# Nanobody design against a DUF4258 domain-containing protein

This site on a DUF4258 domain-containing protein from Ignavibacteria mixes charged and polar side chains with scattered nonpolar ones. Polar groups give up contact with water when they are covered, so a binder has to repay that cost while also fitting the shape of the surface. All structures and binding outcomes here are computed predictions, not measurements.

Target sequence: MSNFILSEHAKKVITERKIDVKWIDQACRKPDHVDNDKKSINLEHRLKIITDYDNRVLRVVCNVESDPITIVTAFFDRRMKGELK

Starting nanobody: QVQLVESGGGLVQAGDSLTLSCAASGRNIRRYAMGWFRQHPGKEREFVASIYRNIEEAYYADSVKGRFTISRDDVKNMVYLQMNSLKPEDTAVYYCAAAQRWSRDNSPENYDYWGQGTQVTVSS

Residues are numbered sequentially along each chain, not by an antibody scheme. Every replacement is in the nanobody, and each mutant is made from and compared with the incumbent, the best design so far. The starting nanobody has no reliably modelled position on the target.

1. Arg31 to Ala in CDR1, Tyr52 to Asp in CDR2 and Ser103 to Ile in CDR3 together reduce predicted binding. The mutant loses a positive charge, an aromatic ring and a small polar side chain at once. Neither design is placed with confidence, so no contact explains the result, and the starting nanobody remains the incumbent.

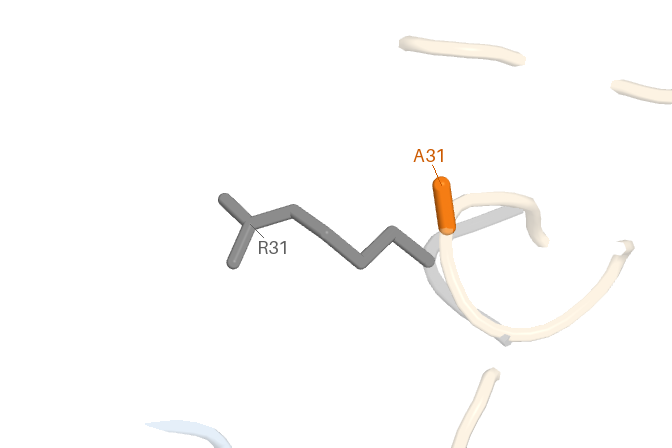
Arg31 to Ala, with the old binder laid onto the new pose, the old side chain gray and the new one orange; target residues, blue in the close-ups, are here too distant to be drawn. Only one of the repeated predictions is pictured each time, with dashes for its possible hydrogen bonds; the description keeps to bonds found in a majority of the models.

2. With Arg101 to Leu and Asp105 to Glu, both in CDR3, the mutant ranks worse. One replacement exchanges a positive charge for a hydrocarbon, and the other lengthens an acid by one carbon. The binding mode stays uncertain, and the effects of the two cannot be separated.

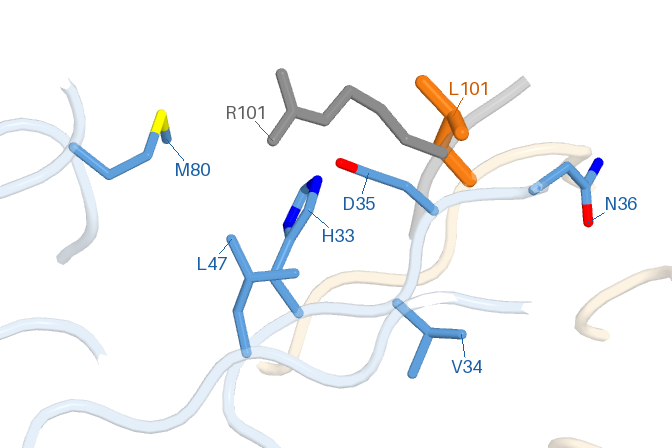
Arg101 to Leu, with target residues His33, Val34, Asp35 and Asn36.

3. Asp105 to Leu, alone in CDR3, lowers predicted affinity. There are no dependable contacts to compare, but the result suggests that simply making this position neutral and hydrophobic does not help.

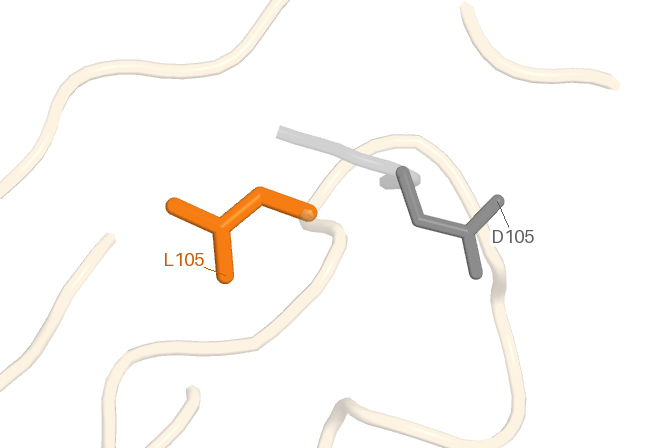
Asp105 to Leu, with the old binder laid onto the new pose and no target residue near enough to draw.

4. Ser103 to Asn with Arg104 to Tyr is expected to reduce affinity. These CDR3 neighbors can still form hydrogen bonds, although their shapes change and the loop loses a positive charge. The model is too uncertain to show which change matters.

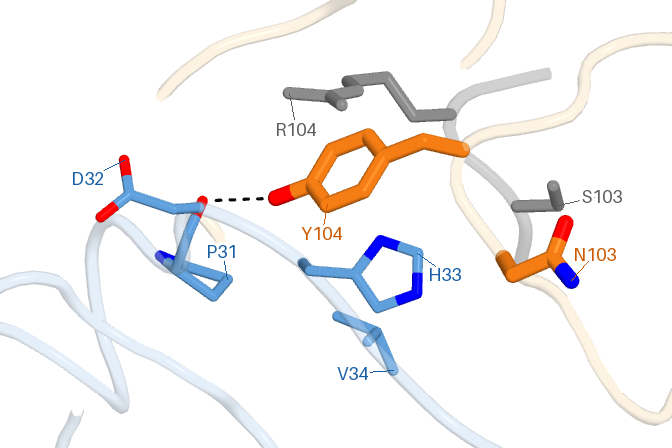
Ser103 to Asn and Arg104 to Tyr beside target Pro31, Asp32, His33 and Val34, with the old binder laid onto the new pose.

5. Predicted binding is reduced by Arg31 to Ser in CDR1. Serine keeps some polarity but has neither the reach nor the charge of arginine. Without a settled pose, the loss cannot be traced to a partner on the target.

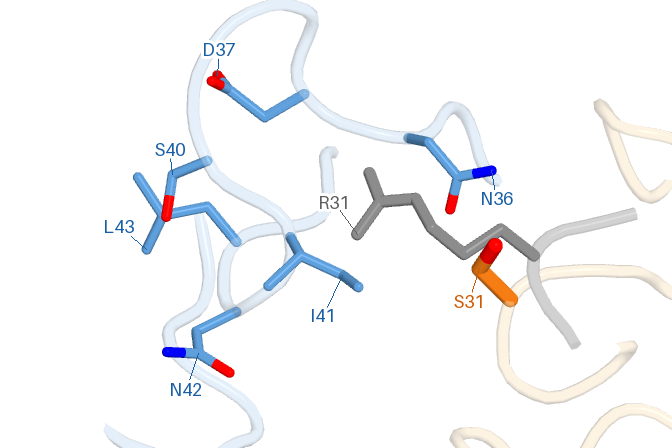
Arg31 to Ser, with target Asn36, Asp37, Ser40 and Ile41.

6. The mutant combining Arg31 to Val in CDR1 with Arg53 to Asn in CDR2 ranks worse. Two long, positive side chains become short and neutral. Either could account for the decline, and the unresolved interface does not distinguish them.

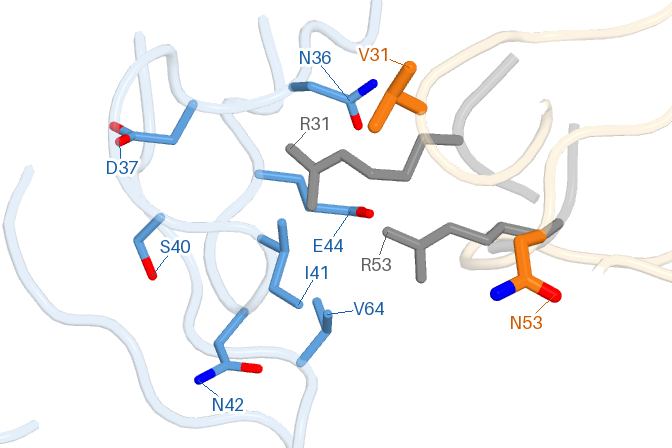
Arg31 to Val and Arg53 to Asn, with target Asn36, Ile41, Glu44 and Val64.

7. Ser103 to Leu in CDR3 gives lower predicted affinity. A small hydroxyl-bearing residue becomes a larger nonpolar one, much as with isoleucine in mutant 1. Hydrophobic bulk seems unhelpful here, though there are no trustworthy contacts to confirm why.

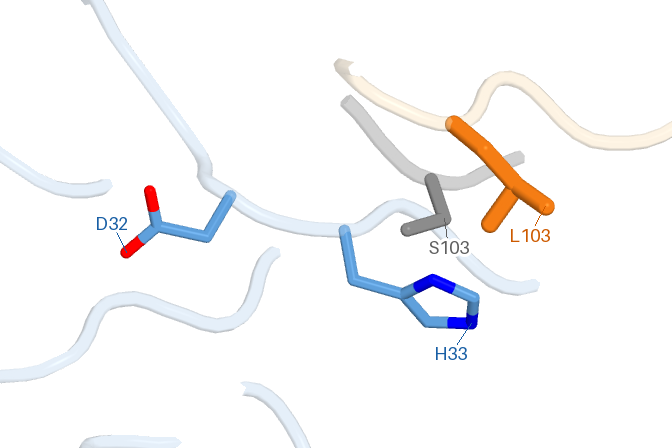
Ser103 to Leu beside target Asp32 and His33.

8. Arg31 to Gly in CDR1, Asn54 to Pro in CDR2 and Asp105 to Asn in CDR3 are together expected to reduce affinity. Glycine loosens a backbone and proline restricts it, so the loop shapes may be disturbed. This is an inference from general chemistry, since the mutant has no well-defined placement.

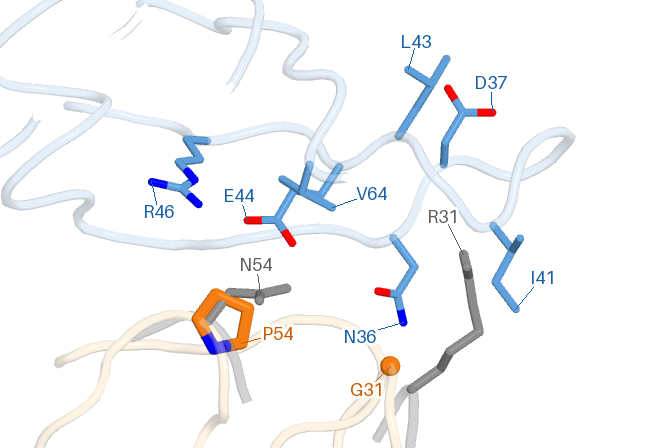
Arg31 to Gly and Asn54 to Pro, with target Asn36, Ile41, Glu44, Arg46 and Val64.

9. Arg31 to Trp leaves predicted binding essentially unchanged, and the starting nanobody is still the incumbent. The contacts remain unknown, but the comparison with mutant 5 is useful. Serine and tryptophan both remove the charge from this CDR1 position, yet only serine ranks worse, which suggests that size matters more than charge here.

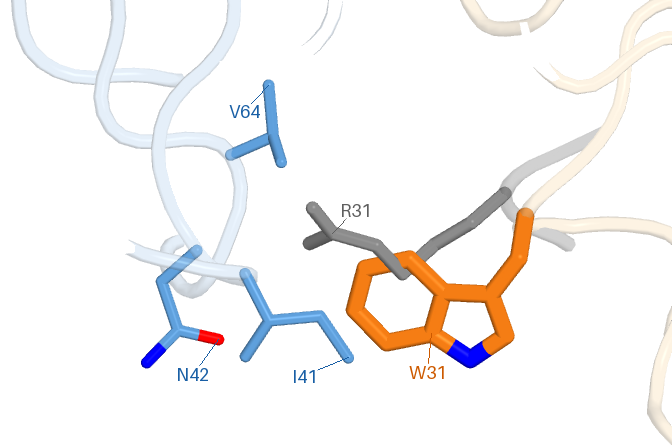
Arg31 to Trp near target Ile41, Asn42 and Val64, with the old binder laid onto the new pose.

10. With Arg104 to Leu in CDR3, predicted affinity is lower. The arginine is also lost in mutant 4, but this time it is the only change. Its charge or length is probably useful, although the uncertain pose cannot show how.

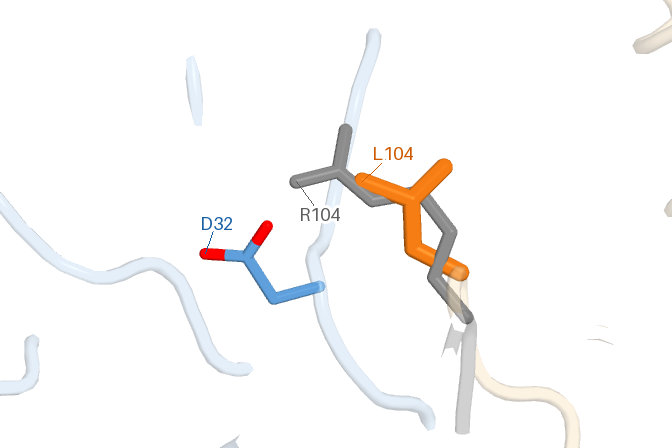
Arg104 to Leu beside target Asp32.

11. Arg101 to Asn with Asp105 to Tyr, both in CDR3, improves predicted binding, and this mutant becomes the incumbent. The nanobody now takes a definite position on the target. Its Asn101 rests against target Asp35 and hydrogen-bonds to the backbone of target Asn36, while its Tyr105 lies against target Lys85. A short amide is well suited to pairing with exposed backbone, and an aromatic ring can cover the hydrocarbon part of a lysine. Leucine, tried earlier at each position, offers neither an amide nor a ring. The two replacements arrive together, so neither can be given the credit alone.

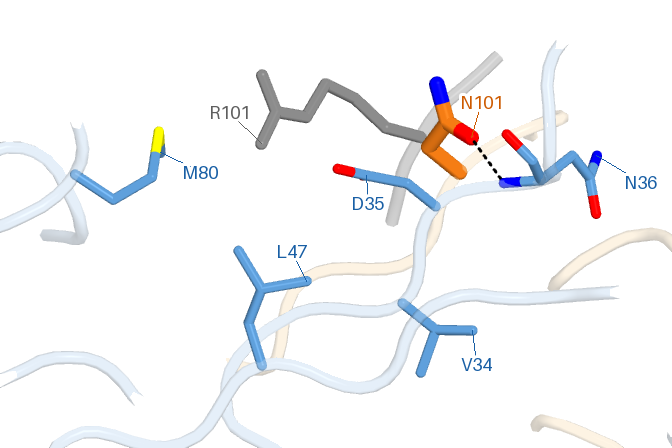
Arg101 to Asn, with target Val34, Asp35, Asn36, Leu47 and Met80.

12. Glu56 to Ile in CDR2, combined with Arg104 to Ser and Tyr105 to Ser in CDR3, ranks worse. In the incumbent, Glu56 has no stable partner on the target, but Arg104 sits against target Asp32 and holds it through both a salt bridge and a backbone-to-backbone hydrogen bond. Serines can reproduce neither that salt bridge nor the ring that Tyr105 lays against target Lys85, and the mutant's placement becomes uncertain. Loss of the arginine is a plausible cause, consistent with mutants 4 and 10, but it is not isolated here.

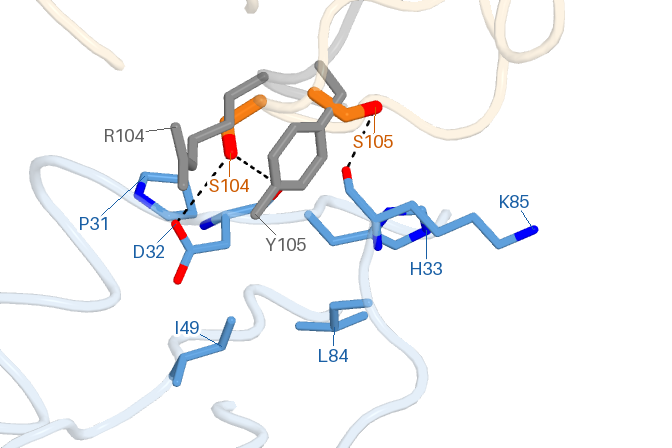
Arg104 to Ser and Tyr105 to Ser, with target Pro31, Asp32, His33 and Lys85.

13. Glu57 to Phe in CDR2 greatly reduces predicted binding. The glutamate only grazes target Lys30, yet with phenylalanine the model no longer settles on a binding mode. So slight a contact does not explain so large a loss. The acid may be useful near the positive lysine, or the ring may be hard to accommodate. Mutant 11 remains the incumbent.

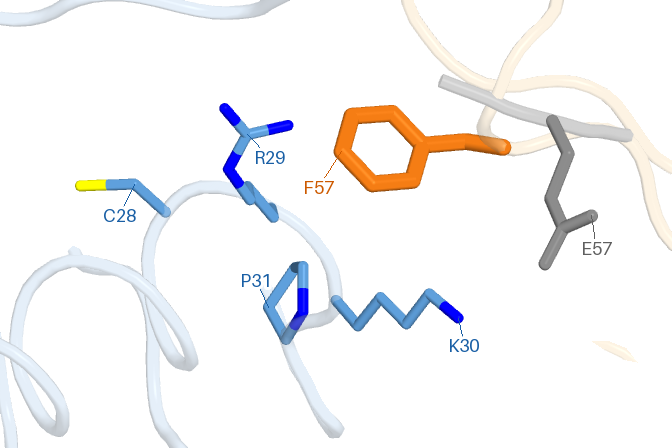
Glu57 to Phe near target Cys28, Arg29, Lys30 and Pro31, with the mutant laid onto the earlier design's pose.

14. With Glu56 to Asp and Tyr59 to Leu in CDR2, plus Ser103 to Arg in CDR3, predicted affinity is far higher, and all three pass into the new incumbent. Where Glu56 makes no lasting contact, Asp56 nestles against target Arg29 and Lys30, forming a salt bridge and a backbone-to-backbone hydrogen bond with Arg29. The charge is the same, so the shorter side chain may simply fit better. Arg103 keeps the serine's hydrogen bond and packing with target His33 and adds a salt bridge to target Asp35, which the isoleucine, asparagine and leucine tried earlier cannot form. Leu59 gives up the tyrosine's glancing contact with target Pro31. Elsewhere, the backbones of nanobody Arg53 and Asn54 gain hydrogen bonds to target Arg46. The new charge pairs are a likely source of the gain, but the share of each replacement is unknown.

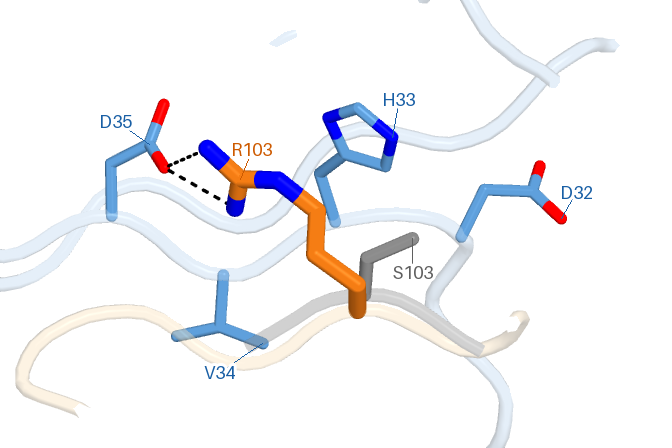
Ser103 to Arg, with target Asp32, His33, Val34 and Asp35.

15. The mutant carrying Tyr52 to Phe and Arg53 to Leu in CDR2 and Arg104 to Lys in CDR3 ranks far worse. In the incumbent, Tyr52 contacts target Val34 and Glu44 and hydrogen-bonds to the latter. Arg53 forms a salt bridge with the same glutamate and leans on target Val64, while Arg104 pairs with target Asp32. Phenylalanine lacks the hydroxyl and leucine the charge, so target Glu44 stands to lose both partners. Lysine stays positive but lacks arginine's flat, hydrogen-bonding guanidinium group. The mutant cannot be placed reliably, and any of these changes may contribute.

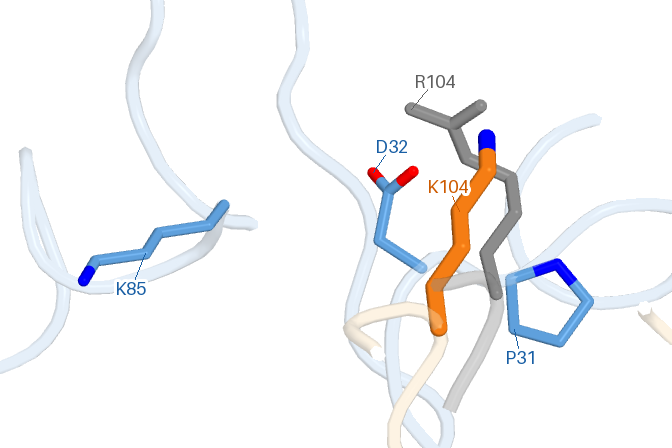
Arg104 to Lys, with target Pro31, Asp32 and Lys85.

16. Ile55 to Leu in CDR2 is expected to reduce affinity, so mutant 14 stays the incumbent. Both isomers rest on target Pro31, and the differences appear elsewhere. Nanobody Tyr52 loses its packing against target Glu44, and nanobody Arg53 loses both its backbone hydrogen bond to target Arg46 and its contact with target Val64. A new hydrogen bond from nanobody Arg31 to target Asn36 apparently does not compensate. Isoleucine branches closer to the backbone, which may hold the loop in a shape that suits its neighbors.

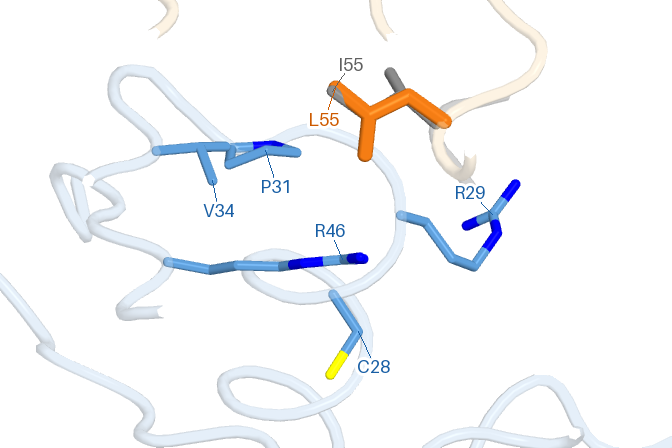
Ile55 to Leu, with target Cys28, Arg29, Pro31, Val34 and Arg46.

17. Asn54 to Met in CDR2 is expected to enhance affinity, and the mutant becomes the incumbent. The hydrogen bond to target Arg46 comes from the nanobody backbone and survives the replacement. Methionine also reaches target Asp67 and Ile69, which the asparagine does not engage. Because this is a single replacement, the gain belongs to it, probably through the added packing of a longer, flexible, nonpolar side chain.

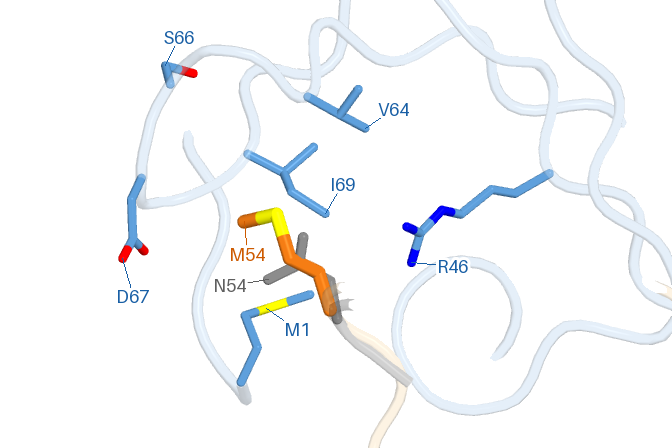
Asn54 to Met, with target Arg46, Val64, Asp67 and Ile69.

Mutant 17 is the best design overall. It ranks far better than the starting nanobody and has a confidently predicted interface. It carries Asn54 to Met, Glu56 to Asp, Tyr59 to Leu, Arg101 to Asn, Ser103 to Arg and Asp105 to Tyr.

Final nanobody: QVQLVESGGGLVQAGDSLTLSCAASGRNIRRYAMGWFRQHPGKEREFVASIYRMIDEALYADSVKGRFTISRDDVKNMVYLQMNSLKPEDTAVYYCAAAQNWRRYNSPENYDYWGQGTQVTVSS

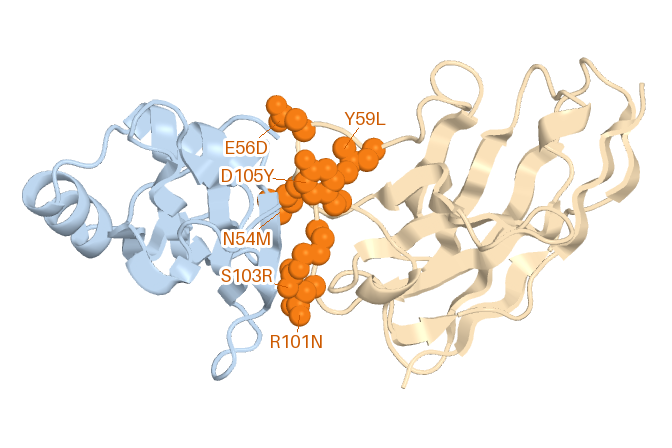
The whole final complex, with the target pale blue, the nanobody pale orange and the side chains that differ from the start shown as orange spheres.

The predictions favor a CDR3 that follows the target strand from Asp32 to Asn36, pairing with its backbone and meeting its acids with arginines. Nanobody Arg104 pairs with target Asp32, and Arg103 with target Asp35 and His33. The small amide of nanobody Asn101 and the backbone of Gln100 hydrogen-bond to target Asn36. Nanobody Trp102, never varied, covers target Pro31 through Val34 and bonds to the backbone of Val34.

In CDR2, they favor a hydrogen-bonding aromatic at 52 for target Glu44, and arginine at 53 for target Glu44 and Glu65. Methionine at 54 and isoleucine at 55 supply nonpolar packing against target Ile69 and Pro31 respectively, and a short acid at 56 meets target Arg29. In CDR1, Arg30 pairs with target Glu65, and a large residue at 31 lies against target Ile41. Nanobody Leu59 and Tyr105 are carried forward but are not among the final contacts, so their value is uncertain.

The predictions disfavor shrinking nanobody residue 31, replacing Arg104, putting leucine at 55, 103 or 105, and exchanging Glu57 for phenylalanine. Removing the partners of target Glu44 also looks costly, though it is seen only in combined replacements. Overall, they favor matched charges and backbone hydrogen bonds, with nonpolar packing added where it leaves those contacts intact.